Researcher: The target is a bacterial D-ribose pyranase: MKKAALINSHISGVIAEMGHTERLTIVDAGFPVGDQVKRIDLALKKDVPRFMETLEAVLTELQVEEVTIANETKESNPVFYEEILSCLKKHNPKIHIREVIHENLKLEAAKSKAIVRTGEYTPFANVILKSGVVF

The starting binder is a nanobody, numbered sequentially along its chain: QVQLVESGGGLVQAGGSLRLSCAASGSIASIVAMGWYRQAPGKQRDFLAVILRSGSSSYADSVKGRFTISRDNAKNTAYLQMNSLKVEDTAVYYCAAWLSSYSQPDYWGQGTQVTVSS

Backbone model:
Amino acid sequence: MKKAALINSHISGVIAEMGHTERLTIVDAGFPVGDQVKRIDLALKKDVPRFMETLEAVLTELQVEEVTIANETKESNPVFYEEILSCLKKHNPKIHIREVIHENLKLEAAKSKAIVRTGEYTPFANVILKSGVVF
Amino acid sequence: QVQLVESGGGLVQAGGSLRLSCAASGSIASIVAMGWYRQAPGKQRDFLAVILRSGSSSYADSVKGRFTISRDNAKNTAYLQMNSLKVEDTAVYYCAAWLSSYSQPDYWGQGTQVTVSS
């Protein structure tokens, strides 16, 4: 069996293939995932899985150098926004934080290696994770 | 039930400083975050700052660098240090508390007036 916290084969496979600057996006249940990007759909029902538990599991495996998050996330739910950033900074204190309007985040997410869709119903619960290096 | 009581508001000259306090009482064990908002006449209530129980904090862009949020977990009190105050900072300042990371504030204080004169 896998010894690490992240056991999902589809997410683990994408992370194993990712190089420097390639991106993985984690989104809420309502986020539009286009036909031109790989969809990893975890959503089972409302709020299952939650965004934060999905992010935490991904961060056990992926080295992240930059996060892109929507301005609307901070404006609509500042506690949730700060929990996301706190989690990311715990794993990389030097992480670069980009804030963009949600419409631009949607366009940029389409360029990711994959989009992981959670069951999260909190609005604007979306991040683009840019891979760093471990060397 | 949670009760939030703000203090420290008042009249201050532009360029001055004020420190607001918000004491939480009642069923406080479930509070995951505390924060500050403000509302000027005729405007919506604007987010200013939030602090988690861990001490991690975030700020609205309009006050970043001028305002500092802090908390004393032993006293269940959040503070807002406001420096370099401007006339446009004139508003009623509200303390807020969250019981969940996934919700809007569950509790509000009654507000304290801050007036910045030129």
């Amino acid at each position: 069996m896998k010894k690490a916290a992240l056991i999902n084969s589809h997410i683990s496979g994408v992370i194993a293939e990712m190089g420097h600057t390639e991106r993985l996006t984690i989104v809420d249940a309502g986020f539009p995932v286009g036909d031109q990007v790989k969809r990893i759909d975890l959503a089972l029902k409302k709020d299952v899985p939650r965004f934060m538990e999905t992010l935490e599991a991904v961060l056990t495996e992926l080295q992240v150098e930059e996060v892109t998050i929507a301005n609307e996330t901070k404006e609509s739910n500042p506690v949730f926004y700060e929990e996301i950033l706190s989690c990311l900074k715990k794993h990389n204190p030097k992480i670069h934080i980009r804030e963009v309007i949600h419409e631009n985040l949607k366009l940029e997410a389409a360029k990711s290696k994959a989009i992981v869709r959670t069951g999260e119903y909190t609005p604007f619960a979306n991040v683009i994770l840019k891979s760093g290096v471990v060397f | 039930q949670v009760q939030l009581v703000e203090s420290g508001g008042g009249l201050v000259q532009a360029g001055g400083s004020l420190r607001l306090s918000c004491a939480a009482s009642g069923s406080i064990a479930s509070i995951v975050a505390m924060g500050w908002y403000r509302q000027a006449p005729g405007k919506q209530r604007d987010f200013l700052a939030v602090i988690l129980r861990s001490g991690s904090s975030s700020y609205a862009d309009s006050v970043k660098g001028r305002f500092t949020i802090s908390r004393d977990n032993a006293k269940n009190t959040a503070y807002l240090q406001m420096n370099s105050l401007k006339v446009e900072d004139t508003a009623v300042y509200y303390c807020a508390a969250w019981l969940s990371s996934y919700s809007q504030p569950d509790y509000w204080g009654q507000g304290t007036q801050v007036t910045v004169s030129s």

Where do they meet?

Modeller: Mainly along the target's largely helical stretch from Lys74 to Ser86, where nonpolar Pro78, Val79 and Phe80 lie near acidic Glu82 and Glu83. Its Arg50 and Glu120 also take part. The binder mostly uses CDR2 and CDR3. All structures and binding outcomes here are computed predictions, not measurements.

Researcher: Take leucine in place of Ser56, in the binder's CDR2. The serine packs against the target's Glu82 and hydrogen-bonds to Ser86. Does the variant gain or lose affinity?

Modeller: It loses a great deal of predicted affinity, so the start remains the incumbent. Leucine still touches Glu82 but cannot bond to Ser86, and the binder's Ser58 loses its contacts with Tyr81 and Glu82. The extra bulk may unseat CDR2.

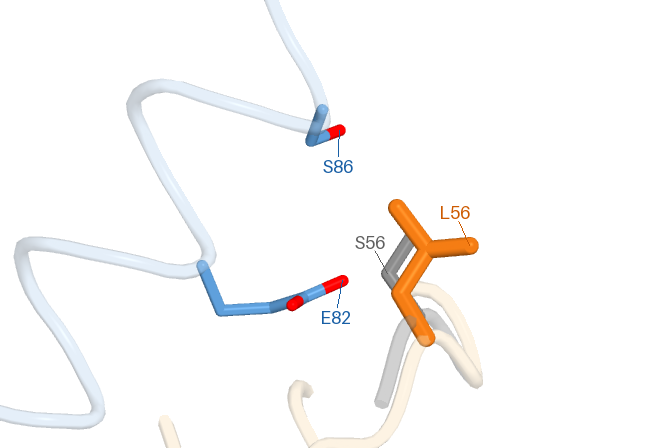
Leucine in place of Ser56 near the target's Glu82 and Ser86, with the old side chain gray, the new one orange and target residues blue. Dashes in these pictures mark polar contacts in a single prediction; the description keeps to bonds found in a majority of the models.

Researcher: Now valine in place of Ser101, in CDR3, where serine hydrogen-bonds to the target's Glu83. Is this a stronger binder?

Modeller: Yes, it is predicted to be stronger, and it becomes the incumbent. Valine packs against the target's Val79 and Glu83, while its backbone bonds to Asn77 and Phe80. The neighbouring Tyr102 also gains hydrogen bonds to the target's Met52 and Asn77. A compact nonpolar side chain seems to seat the loop better.

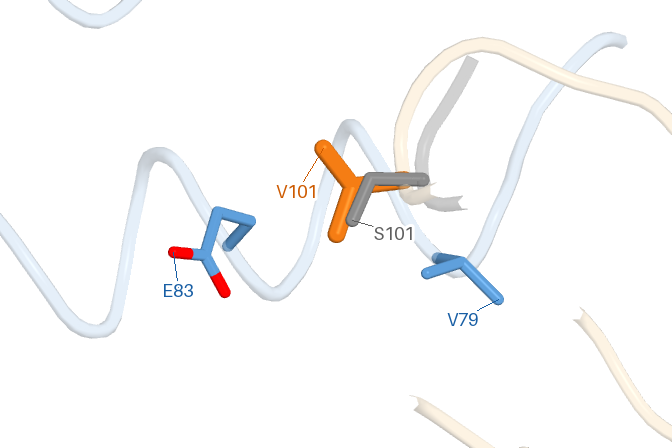
Valine in place of Ser101, with the target's Val79 and Glu83.

Researcher: The binder's Tyr102 now lies against the target's Arg50, Met52, Phe80 and Glu120, bonding to Met52's backbone and, through its own backbone, to Asn77. Is binding better with phenylalanine in place of Tyr102?

Modeller: No, it is modelled as far worse. The ring keeps its packing partners, but those hydrogen bonds disappear. Phenylalanine lacks only the hydroxyl, so that group probably anchors the loop.

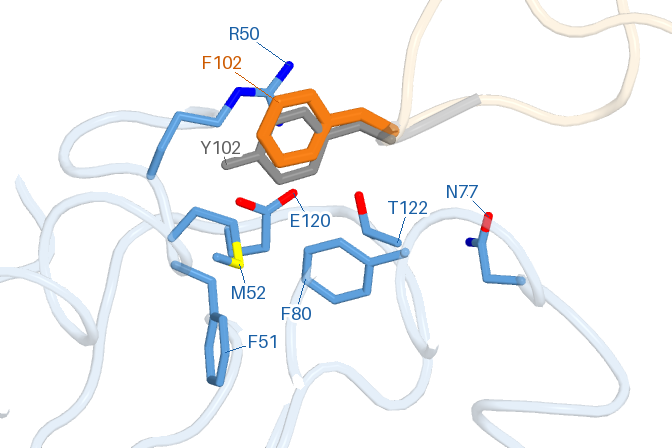
Phenylalanine in place of Tyr102, with the target's Arg50, Met52, Phe80 and Glu120.

Researcher: What happens to affinity with phenylalanine in place of Val50 and proline in place of Tyr102? That CDR2 valine rests on the target's Pro78 and Val79, and the tyrosine has the contacts just described.

Modeller: Predicted affinity falls sharply. No reliable bound arrangement emerges, so contacts cannot explain it. Crowding at 50 or losing the aromatic ring at 102 could each be responsible.

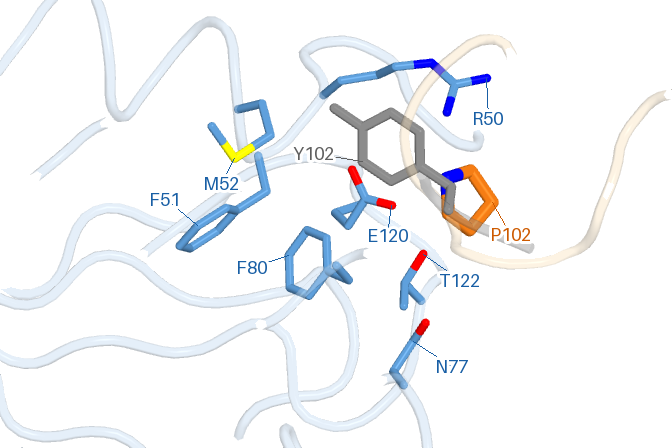
Proline in place of Tyr102, with the target's Arg50, Met52, Phe80 and Glu120.

Researcher: Consider histidine in place of Leu52, in CDR2, with tyrosine in place of Val101. The leucine touches the target's Glu82, and the valine sits on Val79 and Glu83. Stronger than the incumbent?

Modeller: No, it is expected to be much weaker. Histidine adds a hydrogen bond to Glu83, and tyrosine keeps the packing, but the backbone bonds from 101 to the target's Asn77 and Phe80 vanish. The large ring may displace CDR3, though either edit could be at fault.

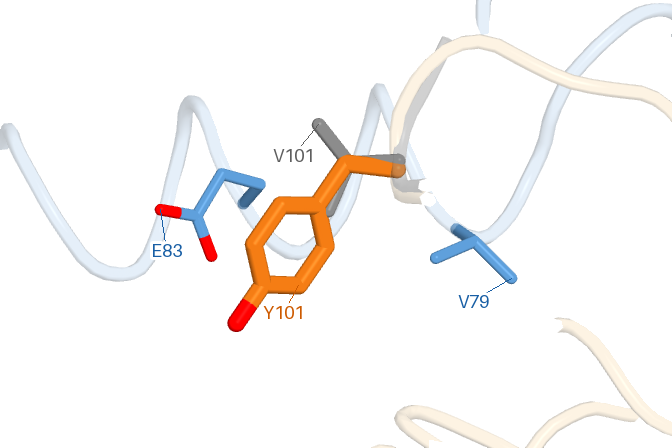
Tyrosine in place of Val101, with the target's Val79 and Glu83.

Researcher: Does binding improve with glycine in place of Tyr59 and methionine in place of Tyr102? The binder's Tyr59 bonds through its backbone to the target's Lys74, while Tyr102 spans Arg50, Met52, Phe80 and Glu120.

Modeller: No, the prediction is far worse. Glycine preserves the Lys74 bond, but methionine reaches only Arg50. That lost coverage is a likely cause, although the edits are not separated.

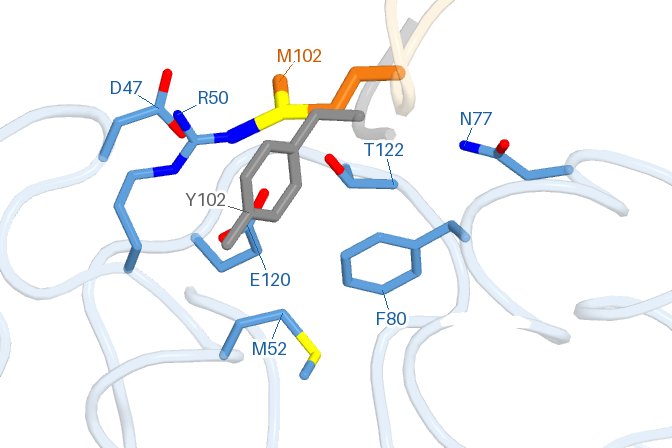
Methionine in place of Tyr102, with the target's Arg50, Met52, Phe80 and Glu120.

Researcher: Next, isoleucine in place of Ala33, in CDR1, and asparagine in place of Ser58, in CDR2. The alanine touches the target's Val79, and the serine meets Tyr81 and Glu82. Affinity gained or lost?

Modeller: Lost heavily, in the prediction. The binder's placement is too uncertain to read contacts from. Both side chains grow, so crowding is possible at either position.

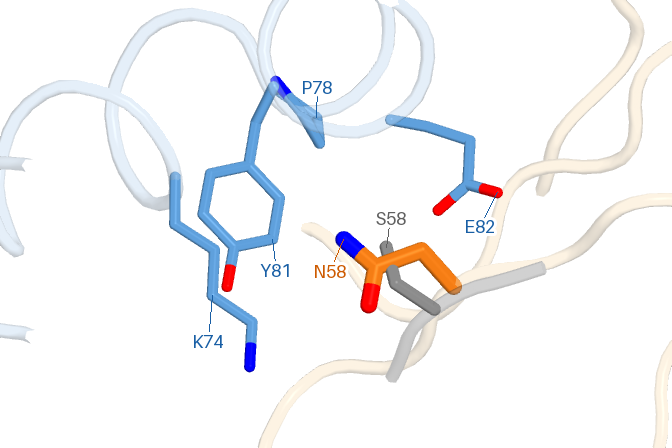
Asparagine in place of Ser58, with the target's Lys74, Pro78, Tyr81 and Glu82.

Researcher: What about glycine in place of Ser56, with alanine in place of Pro105? The serine leans on the target's Glu82, and the CDR3 proline has no consistent target contact. Is that stronger?

Modeller: Yes, the computed binding is stronger, and both edits enter the incumbent. Glycine only grazes the target's Glu82 and Ser86, and alanine makes no lasting contact. The binder's Tyr102 trades its backbone bond to Asn77 for one to Thr122, and Val101 loses its bond to Phe80. These contacts hardly explain the gain; either edit might let its loop settle differently.

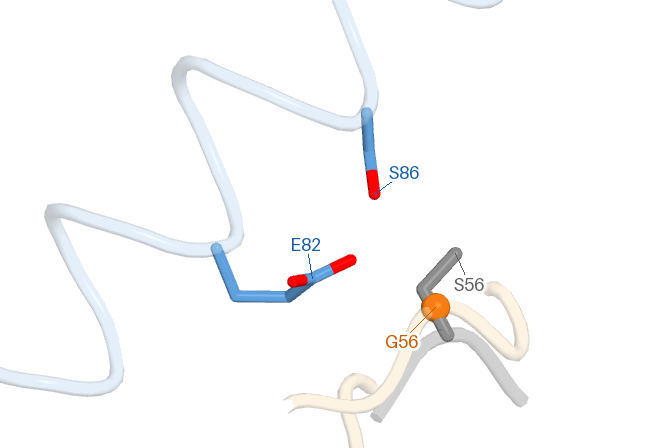
Glycine in place of Ser56, with the target's Glu82 and Ser86.

Researcher: The binder's Tyr102 keeps its packing partners and now bonds to the target's Met52 and Thr122. Is binding better with leucine in place of Tyr102?

Modeller: No, it is predicted to be much worse. Leucine touches only Arg50 and Phe80, without those hydrogen bonds, and the binder's Val101 and Gln104 lose their bonds to the target too. Nonpolar bulk alone apparently cannot hold CDR3 in position.

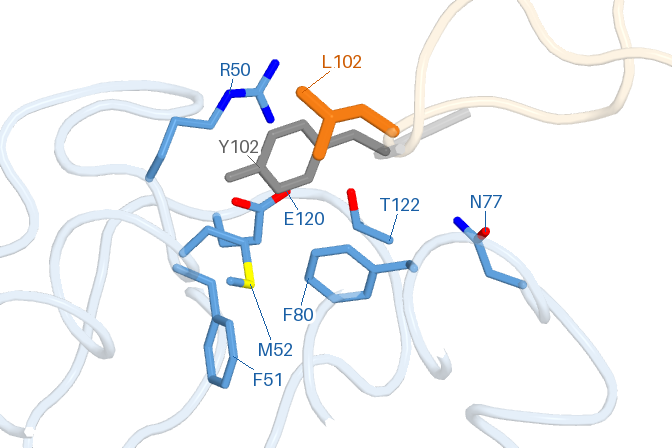
Leucine in place of Tyr102, with the target's Arg50, Met52, Phe80 and Thr122.

Researcher: How does affinity respond to aspartate in place of Ala33, the binder residue touching the target's Val79?

Modeller: Modelled affinity drops steeply. Aspartate still meets Val79, but brings a negative charge near the target's Glu83, and the binder's Val101 loses its bond to Asn77. Repulsion and a charge against a nonpolar surface probably both hurt.

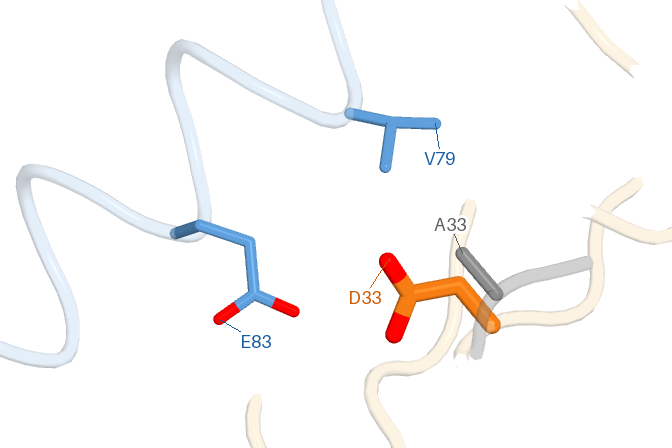
Aspartate in place of Ala33, with the target's Val79 and Glu83.

Researcher: The binder's Ser58 packs against the target's Tyr81 and Glu82 and now hydrogen-bonds to the latter. Does threonine in place of Ser58 make a stronger binder?

Modeller: Yes, stronger by prediction, and it is carried forward. Threonine retains those contacts and also reaches the target's Lys74. Its methyl group plausibly adds packing without sacrificing the hydroxyl.

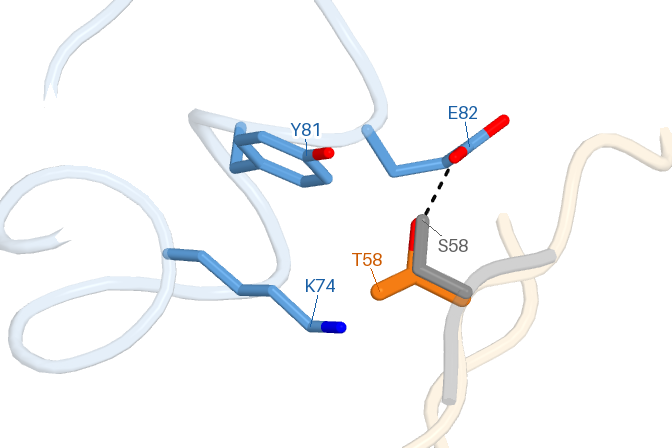
Threonine in place of Ser58, with the target's Lys74, Tyr81 and Glu82.

Researcher: Take tyrosine in place of Gly56, which skims the target's Glu82 and Ser86, and valine in place of Thr58, with the contacts you just gave. Is binding better?

Modeller: No, it is expected to be far worse. Tyrosine packs against Glu82 and Ser86, and valine against Lys74, Pro78 and Tyr81. But the target's Glu82 loses its hydrogen bonds to position 58 and to the backbone of the binder's Ser57. Bulk at 56, the missing hydroxyl at 58, or both could be the cause.

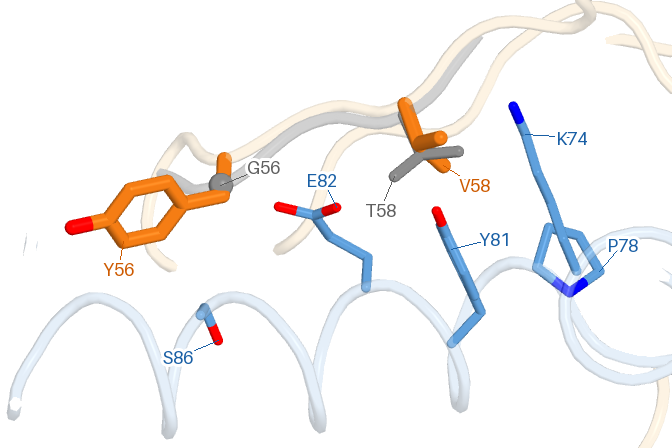
Valine in place of Thr58 and tyrosine in place of Gly56, with the target's Lys74, Tyr81, Glu82 and Ser86.

Researcher: The binder's Val101 rests on the target's Val79, Phe80 and Glu83, with a backbone bond to Asn77. Does threonine in place of Val101 gain or lose affinity?

Modeller: It loses predicted affinity. Threonine adds a hydrogen bond to Glu83 but no longer packs against Val79. As with the original serine, that polar bond seems worth less than the nonpolar contact.

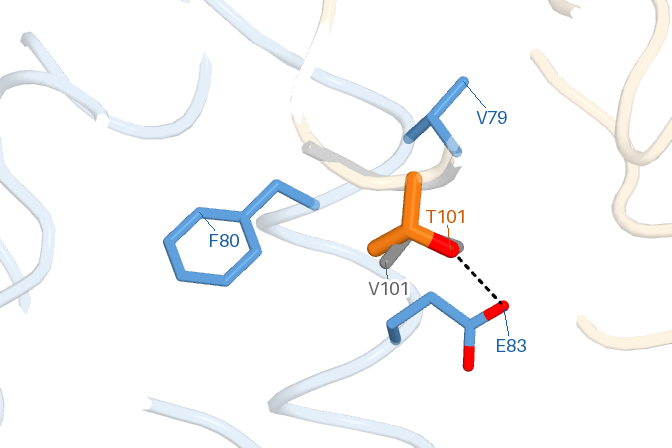
Threonine in place of Val101, with the target's Val79, Phe80 and Glu83.

Researcher: In CDR2, the backbone of Ser57 bonds to the target's Glu82. With histidine in place of Ser57, is the variant stronger?

Modeller: No, it is predicted to be about equivalent, so serine stays. The backbone bond survives, probably because it needs no particular side chain. The binder's Thr58 loses its Lys74 contact and its hydrogen bond to Glu82 at no clear cost, so those contacts may not fully explain threonine's benefit.

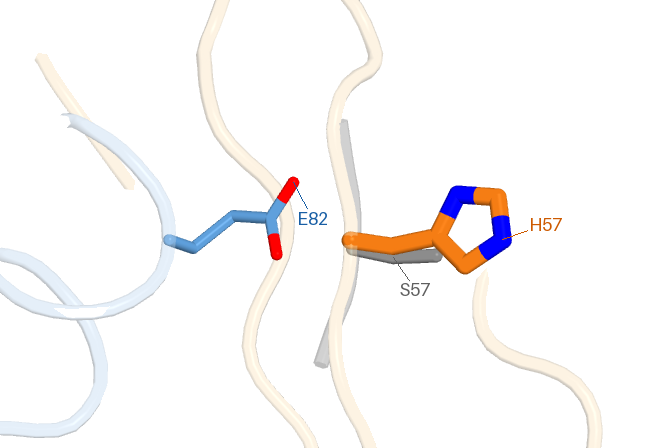
Histidine in place of Ser57, with the target's Glu82.

Researcher: Is binding better with serine in place of Thr58 and arginine in place of Val101? The threonine meets the target's Lys74, Tyr81 and Glu82, and the valine covers Val79, Phe80 and Glu83.

Modeller: No, it computes as far worse. Serine gives up Lys74. Arginine touches the target's Met52 and Glu83 but leaves Val79, Phe80 and the Asn77 bond. Serine is already known to fare less well than threonine here, and a long charged side chain at 101 probably adds to the loss.

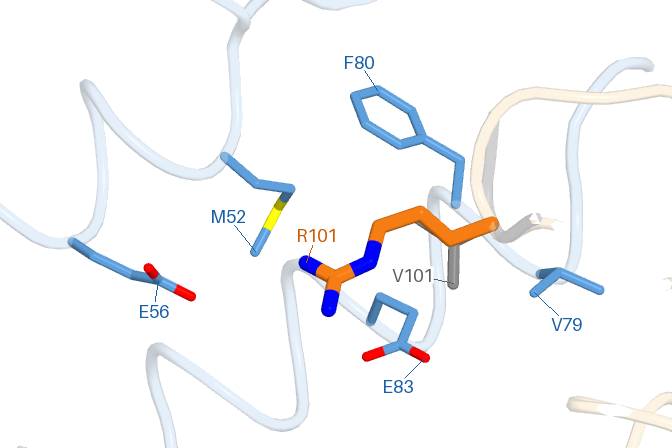
Arginine in place of Val101, with the target's Met52, Val79, Phe80 and Glu83.

Researcher: Which design comes out best overall?

Modeller: The one carrying Gly56, Thr58, Val101 and Ala105. It is predicted to bind far better than the start, with a confidently modelled interface. Its sequence is: QVQLVESGGGLVQAGGSLRLSCAASGSIASIVAMGWYRQAPGKQRDFLAVILRSGGSTYADSVKGRFTISRDNAKNTAYLQMNSLKVEDTAVYYCAAWLSVYSQADYWGQGTQVTVSS

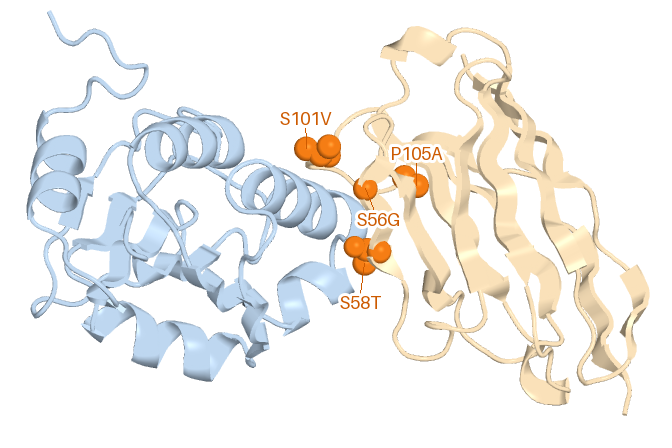
The final complex, with the target pale blue, the binder pale orange and side chains that differ from the start as orange spheres.

Researcher: What does this target want from a binder?

Modeller: In CDR3, the predictions favor tyrosine at 102, with its ring against the target's Arg50, Met52, Phe80 and Glu120 and its hydroxyl available for bonding. Beside it, they favor compact, nonpolar valine at 101, over Val79 and Phe80. In CDR2, they favor threonine at 58 and little bulk at 56, though glycine's benefit is not separated from that of Ala105. Position 57 works through its backbone and tolerates histidine.

The binder's Ala33, Phe47, Val50 and Trp98 cover the target's Pro78 and Val79, and its Asp61 forms a salt bridge with Lys74. The predictions argue against negative charge at 33, large side chains at 56, polar ones at 101, and any of the tested replacements for Tyr102.